Sequence changes in a minibinder against a DUF6973 protein

The target is the DUF6973 domain-containing protein from Profundicola chukchiensis.

Target sequence: MLFLLFSRPHLIPFIAFATLETMHISDKKFDDHSLDTKSNAYKHALWNILIAYHIQLFYRTPQEALNRTKRITDMHEECFKNKPEAEAMDLANNEIGRDIYLKAYEEFNRKPKKKILLQHLSAEQDSFIYLED

Starting binder sequence: DSDILYDAFSVPEFERNLDEARAEMHAELDEIGKTYDPELVEKQRSLLNDALDSILEEAKRRAAAK

A model of the two together, with the target as the first chain:
């Protein structure tokens, strides 16, 4: 698992930057003191969008960037998961984020602007998967 | 090592893409630094600059070897 990141160590600073950016944007959007599963779902989708966005500079196609993004975020879920339902939720929201990036890329036939990706993410919030317990 | 990420673009094109990414990332770090710890932001800035420089140098080295 971690060996895949070590084989491409040049991606680590971009993944770390995408993570910091994800937390910053999510913190500005969600100011509720309660633990909010909507915030967690939003963060997972956004995280995949921003990883793909930043590592796109290494790949000619969105599919290549997204395949790499999927491997990164799947590995994270393997390392830091608890319950099967929580894992399934996180994986589903990760995929929603990747799908948003792909659709935007295909719409513009180029690397989408971050502003456009955030607009699409906001429009898809009702599609996120939440735990309801 | 055998990962051919450095072969996707010509070196001049790759350098331009890295320069654009660097400028965008610095602007975002400036914005994040308004609300997050400035030391964290500057550490990330240094790591990103070092990574971008190292990536471009490796791309140039690989191109020269071919």
């Amino acid at each position: 698992m971690l060996f895949l990141l070590f084989s491409r160590p040049h991606l680590i600073p971009f993944i770390a930057f995408a993570t910091l950016e994800t937390m910053h944007i999510s913190d500005k959007k969600f100011d509720d003191h309660s633990l909010d599963t909507k915030s967690n779902a939003y963060k997972h989708a956004l995280w995949n969008i921003l990883i793909a966005y930043h590592i796109q500079l290494f790949y000619r196609t969105p599919q290549e960037a997204l395949n790499r993004t999927k491997r990164i975020t799947d590995m994270h879920e393997e390392c830091f998961k608890n319950k099967p339902e929580a894992e399934a939720m996180d994986l589903a929201n990760n995929e929603i984020g990747r799908d948003i990036y792909l659709k935007a890329y295909e719409e513009f036939n180029r690397k989408p602007k971050k502003k456009i990706l955030l607009q699409h993410l906001s429009a898809e919030q009702d599609s996120f998967i939440y735990l309801e317990d | 090592d055998s990962d051919i990420l450095y072969d996707a673009f010509s070196v001049p094109e790759f350098e331009r893409n890295l320069d654009e990414a660097r400028a965008e990332m610095h602007a975002e770090l400036d914005e994040i630094g308004k609300t997050y710890d400035p030391e964290l932001v500057e550490k990330q800035r240094s790591l990103l600059n070092d990574a971008l420089d190292s990536i471009l140098e490796e791309a140039k080295r690989r191109a020269a070897a071919k």

All structures and effects on binding described here are computed predictions, not measurements.

The first design combines F9W and E28W, and predicted affinity is essentially unchanged. Binder Trp28 gives up the glutamate's salt bridge to target Lys114, but removes a negative charge near target Glu21 and reaches beyond Phe17 to Leu20, Glu21 and His24. In the binder's N-terminal loop, Trp9 keeps target Arg60 but loses Phe58 and Tyr59. The binder also shifts, and gains may offset losses. The starting sequence remains the current lead.

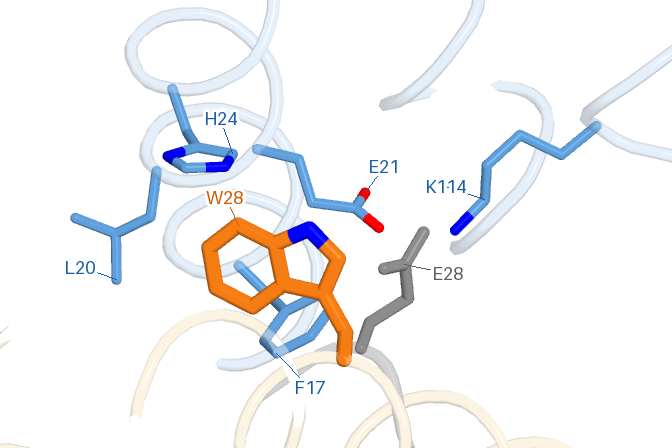
E28W is shown with target Phe17, Leu20, Glu21, His24 and Lys114, the old side chain in gray, the new in orange and the target residues in blue. Dashes in these pictures mark polar contacts in a single prediction; the text goes by what most predictions agree on, which may be fewer bonds.

With F14D and L29Y, both in the first helix, predicted affinity falls sharply. In the current lead, binder Phe14 rests on target Phe58 and binder Leu29 on target Phe17. The mutant cannot be placed reliably, so disruption of these hydrophobic contacts is only a plausible explanation.

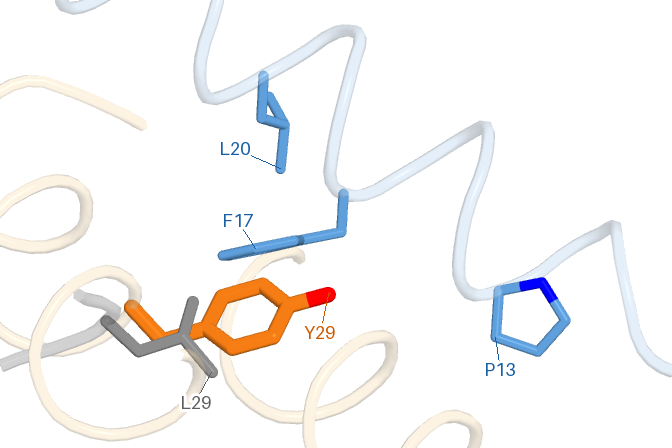
L29Y is shown with target Pro13, Phe17 and Leu20.

F14W and L29K, at the same positions, are predicted to be very damaging. Again no dependable complex emerges. Tryptophan may be too bulky beside target Phe58, or lysine too polar for target Phe17, but the pairing leaves the cause open.

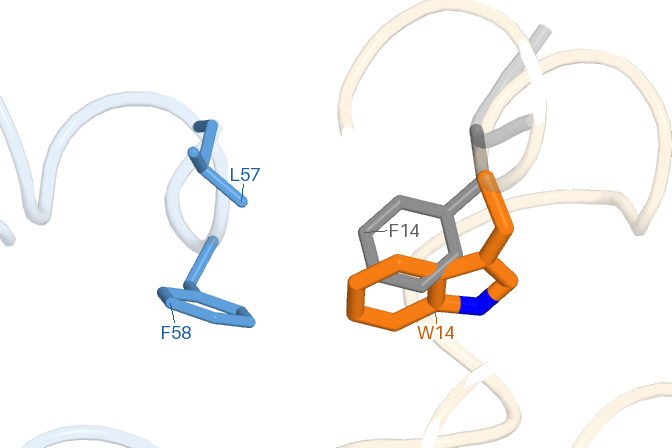
F14W appears beside target Leu57 and Phe58.

A21S is predicted to be harmless, though it brings no gain and is not kept. Alanine and serine alike only graze target Leu57 from the first helix, which suggests room for a small polar group.

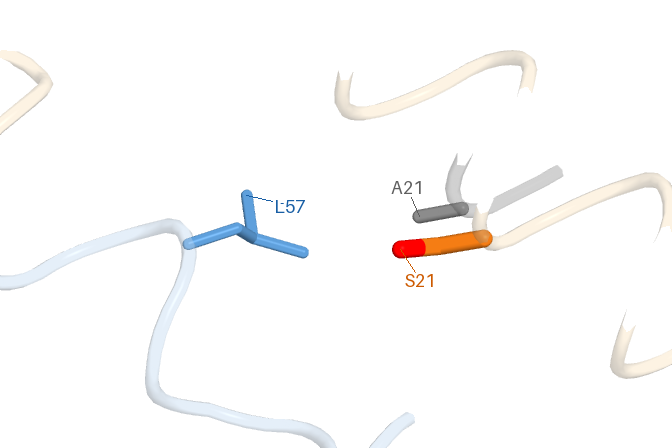
A21S is drawn with target Leu57.

The design carrying E24Q and L48M comes out behind in the prediction. Binder Gln24 still hydrogen-bonds to target Tyr53, but loses the packing against it and the salt bridge to target Lys114. In the second helix, Met48 adds target Phe14 to the leucine's contacts with Pro13 and Phe17. The lost charge pair may outweigh that addition, although neither mutation is tested alone.

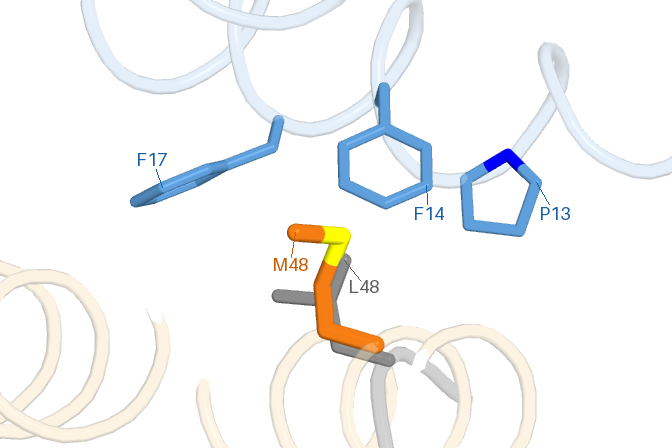
L48M is shown against target Pro13, Phe14 and Phe17.

For Y36F, the predicted effect is negative. Binder Tyr36, in the loop between the helices, lies against target Leu20 and His24 and hydrogen-bonds to Asp27 and the backbone of Met23 and His24. Phenylalanine retains only the Leu20 contact. Since the side chains differ by one hydroxyl, that group probably anchors this end of the binder.

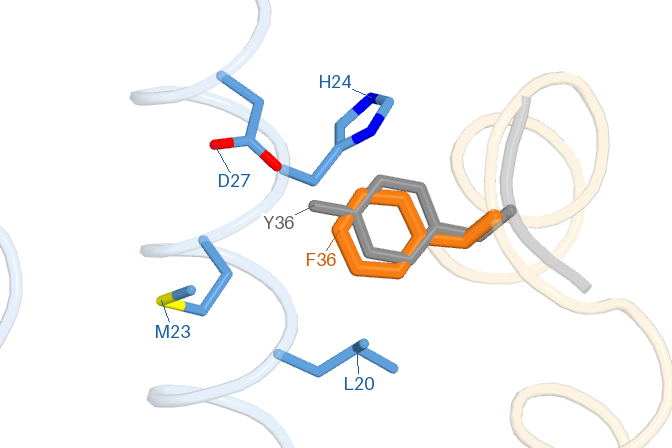
Y36F appears with target Leu20, Met23, His24 and Asp27.

D3Q with L29R is predicted to be severely harmful. No reliable arrangement of the two chains results. Binder Asp3 originally only brushes target Arg8, so suspicion falls more on placing a charge where binder Leu29 meets target Phe17. Tyrosine, lysine and arginine at position 29 all accompany large losses, though always alongside a second mutation.

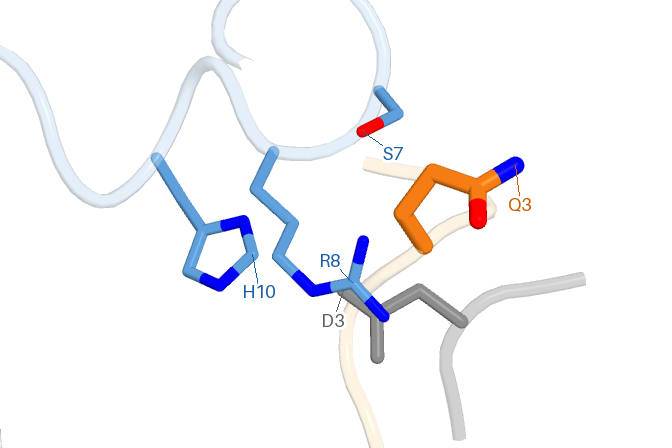
D3Q is drawn with target Ser7, Arg8 and His10.

Predicted affinity falls with I32V. From the binder's first helix, valine touches target Leu20 and His24 just as isoleucine does. The contacts do not explain the loss, although the shorter side chain may fill the space less well.

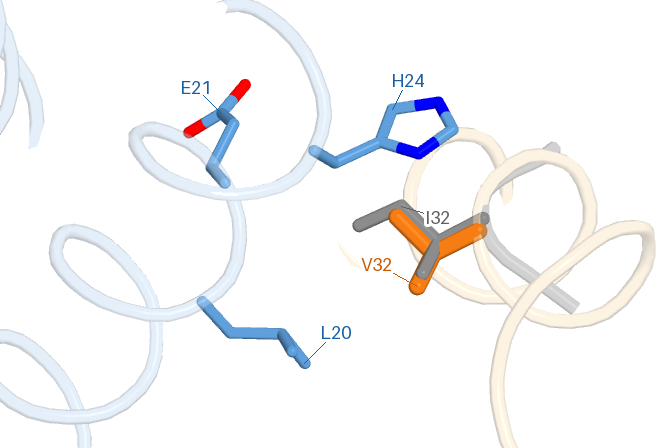
I32V is shown beside target Leu20, Glu21 and His24.

With M25Y and Q44M, predicted affinity rises. Binder Tyr25 preserves the methionine's packing against target Phe14, Phe17 and His54 and adds a hydrogen bond to His54. In the second helix, Gln44 meets only target Leu20, whereas Met44 also covers Ala16 and Phe17. Both changes seem suited to this largely nonpolar surface, and their contributions cannot be separated. This design becomes the current lead.

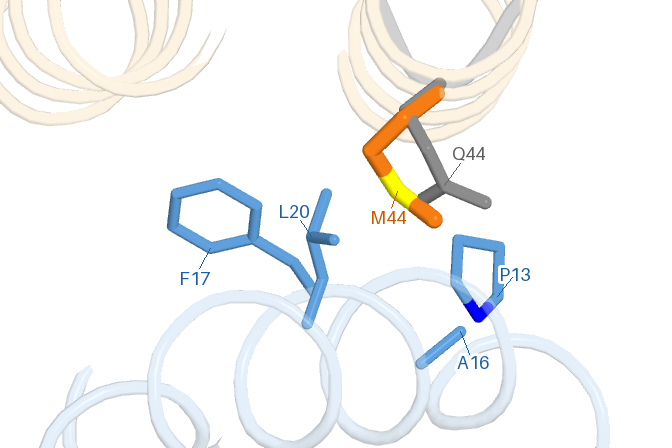
Q44M appears with target Pro13, Ala16, Phe17 and Leu20.

L48F comes out far behind the current lead in the prediction. Binder Leu48 fits against target Pro13, Phe14 and Phe17, while the mutant has no trustworthy position on the target. A rigid aromatic ring probably crowds this site.

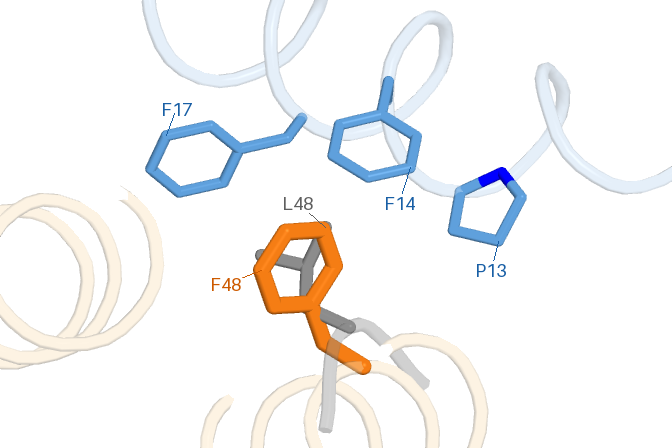
L48F is drawn against target Pro13, Phe14 and Phe17.

The predicted effect of Y25R with E31D is strongly negative. Binder Arg25 retains the tyrosine's packing partners and still hydrogen-bonds to target His54, while binder Asp31 gains a hydrogen bond to target His24, which the glutamate scarcely reaches. However, arginine brings a positive charge against target Phe14 and Phe17 and near Lys111, a cost that additional hydrogen bonds may not repay.

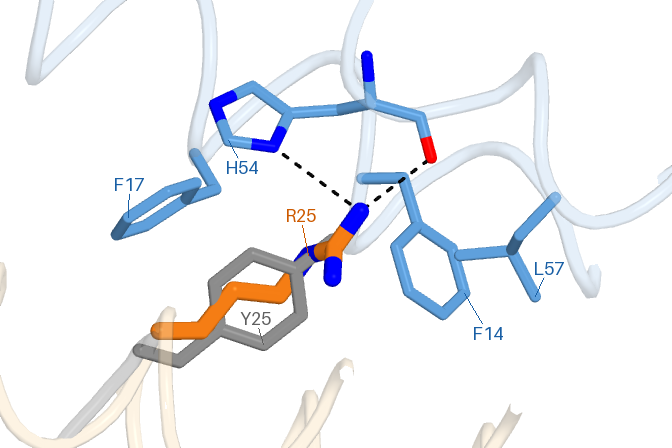
Y25R is shown with target Phe14, Phe17, His54 and Leu57.

Combining F9L and E24T makes predicted affinity fall steeply. In the current lead, binder Phe9 spans target Leu57 through Arg60, and binder Glu24 engages target Tyr53 and Lys114. Neither replacement maintains a consistent contact, presumably because the smaller side chains fall short.

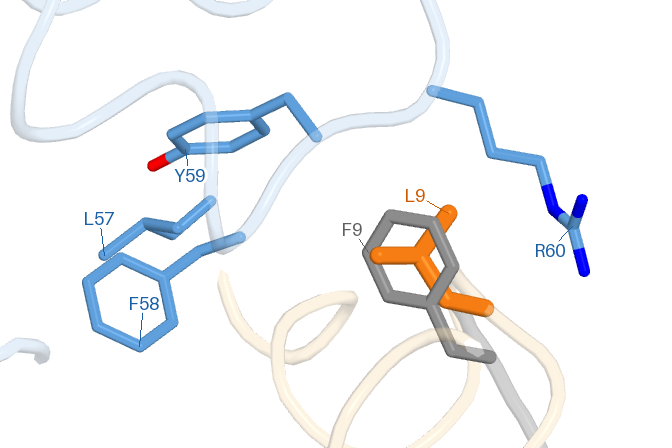
F9L appears beside target Leu57, Phe58, Tyr59 and Arg60.

L40V and L48D, both in the second helix, are predicted to be highly damaging. The placement of the mutant is uncertain. Binder Leu40 only skims target Leu20, so the likelier cause is the carboxylate at position 48, facing the nonpolar target residues Pro13, Phe14 and Phe17.

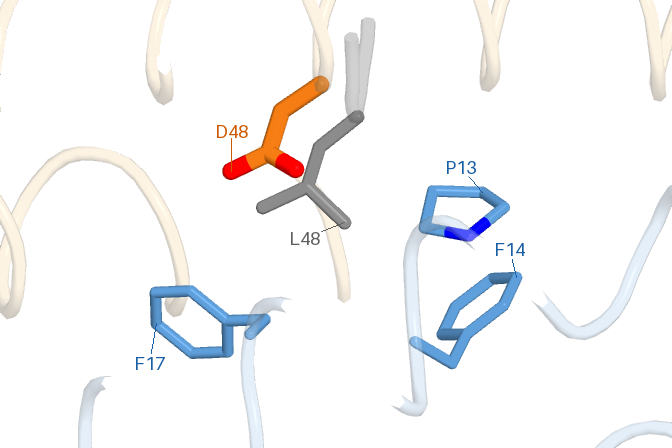
L48D is shown with target Pro13, Phe14 and Phe17.

L5D and A8N, both in the N-terminal loop, are predicted to be advantageous. Binder Asn8 keeps the backbone hydrogen bond to target Arg60, packs against that residue and bonds to the backbone of target Phe58. Binder Asp5 largely gives up the leucine's contacts with target His10 and Phe58, but binder Ile4 takes them over, suggesting that the loop settles differently. Both mutations pass into the current lead.

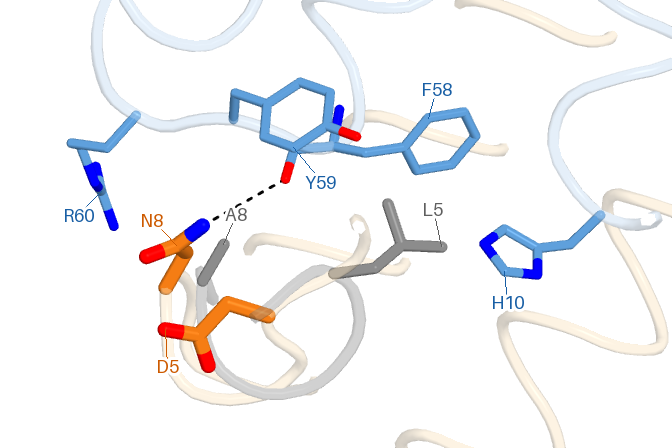
A8N and L5D are drawn with target His10, Phe58, Tyr59 and Arg60.

D3M comes out far behind in the prediction. Binder Asp3 makes a backbone hydrogen bond to target Tyr59, whereas methionine spreads over target Arg8, His10, Leu11, Phe58 and Tyr59. Meanwhile binder Ile4 loses target His10, and binder Phe14 loses target Phe58. The new side chain may gain its contacts by displacing more useful ones.

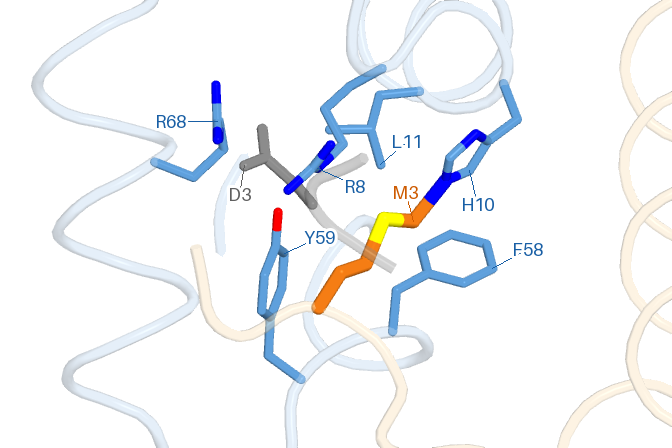
D3M appears with target Arg8, His10, Leu11, Phe58, Tyr59 and Arg68.

N8A restores the original alanine, and predicted affinity rises. The asparagine's hydrogen bond to target Phe58 disappears, but binder Ala8 keeps its Arg60 contacts and adds packing against target Tyr59. Binder Asp5 now also rests on Tyr59 and forms a backbone-to-backbone hydrogen bond with target Phe58. This design becomes the current lead. It differs from the M25Y and Q44M design only by L5D, so the predicted gain in the loop does not require asparagine.

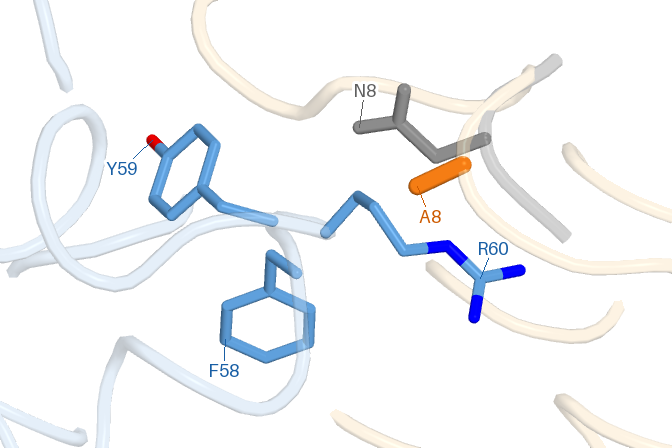
N8A is shown beside target Phe58, Tyr59 and Arg60.

D5W is predicted to be harmful. Tryptophan removes a negative charge near target Glu64 and contacts target His10 and Phe58, but sacrifices the backbone bond to Phe58 and the packing against Tyr59. Binder Ile4 loses His10 and Phe58, and binder Asp3 its bond to Tyr59. Like the original leucine, a large hydrophobic residue here may compete with Ile4 for the same surface.

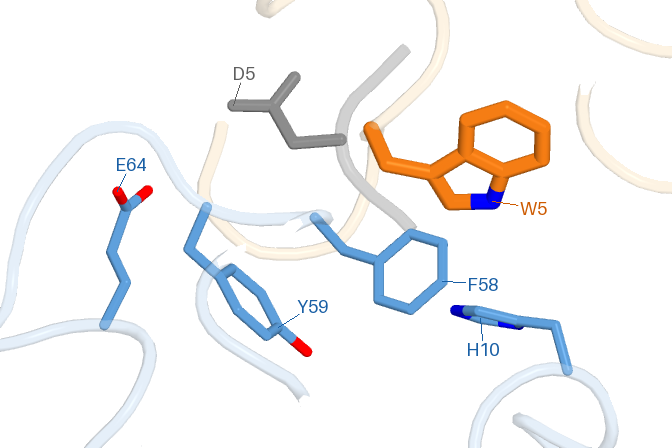
D5W is drawn with target His10, Phe58, Tyr59 and Glu64.

For L18D with L52I, the predicted effect is strongly negative. Binder Asp18, in the first helix, loses the leucine's contact with target Leu57, while Ile52, in the second, still meets target Phe14. Binder Asp5, Ala8 and Phe9 also stop packing against target Tyr59. The charge at position 18 is the likelier cause, though it is not isolated.

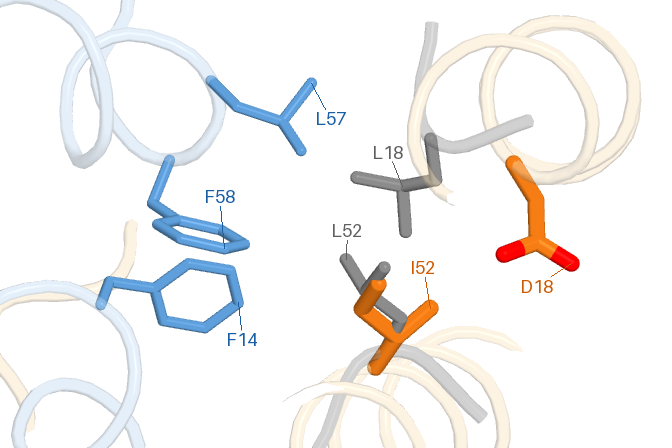
L52I and L18D appear with target Phe14, Leu57 and Phe58.

I55V is predicted to be tolerated, with no clear gain, and the current lead stands. In the second helix, valine keeps target Phe58 and exchanges target Phe14 for His10, apparently a roughly even trade.

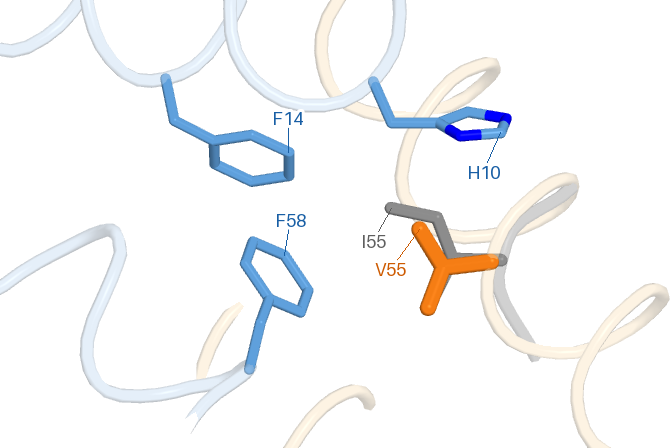
I55V is shown with target His10, Phe14 and Phe58.

The best design overall carries L5D, M25Y and Q44M, and comes out far ahead of the starting binder in the prediction, with a confidently modelled interface.

Final binder sequence: DSDIDYDAFSVPEFERNLDEARAEYHAELDEIGKTYDPELVEKMRSLLNDALDSILEEAKRRAAAK

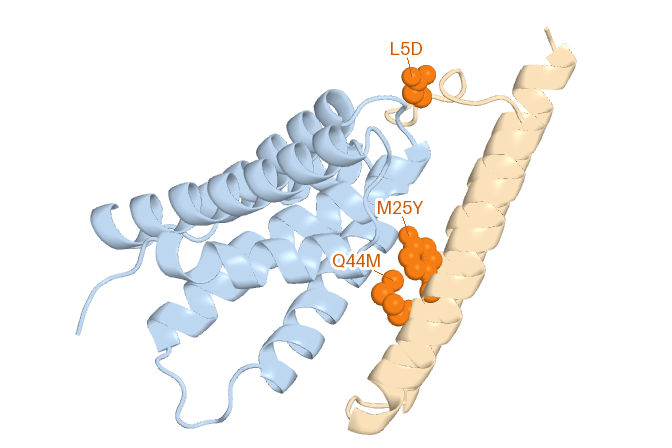
The final complex is shown with the target in pale blue, the binder in pale orange and the side chains that differ from the start as orange spheres.

The predictions favor a binder that covers target Pro13, Phe14, Ala16, Phe17 and Leu20 with well-fitted hydrophobic side chains: leucine at binder positions 29 and 48, isoleucine at 32, and methionine at 44 together with a tyrosine at 25 that also hydrogen-bonds to target His54. Binder Phe14, Leu18 and Ile55 extend this cover to target Leu57 and Phe58, with valine acceptable at 55. Around it, the favored polar groups are the hydroxyl of binder Tyr36, near target His24 and Asp27, and probably the carboxylate of binder Glu24, beside target Tyr53 and Lys114.

In the binder's N-terminal loop, the predictions favor Asp3, Asp5 and a small Ala8, which accompany backbone hydrogen bonds along target Phe58 to Arg60, while binder Ile4 and Phe9 provide packing. They disfavor methionine at position 3, bulky hydrophobic residues at 5, phenylalanine at 48 and trimming of the side chains at 32 and 36. Paired mutations also argue against new charges facing the hydrophobic surface. A side chain that touches more of the target can still lower predicted affinity, particularly when its neighbors lose their own contacts.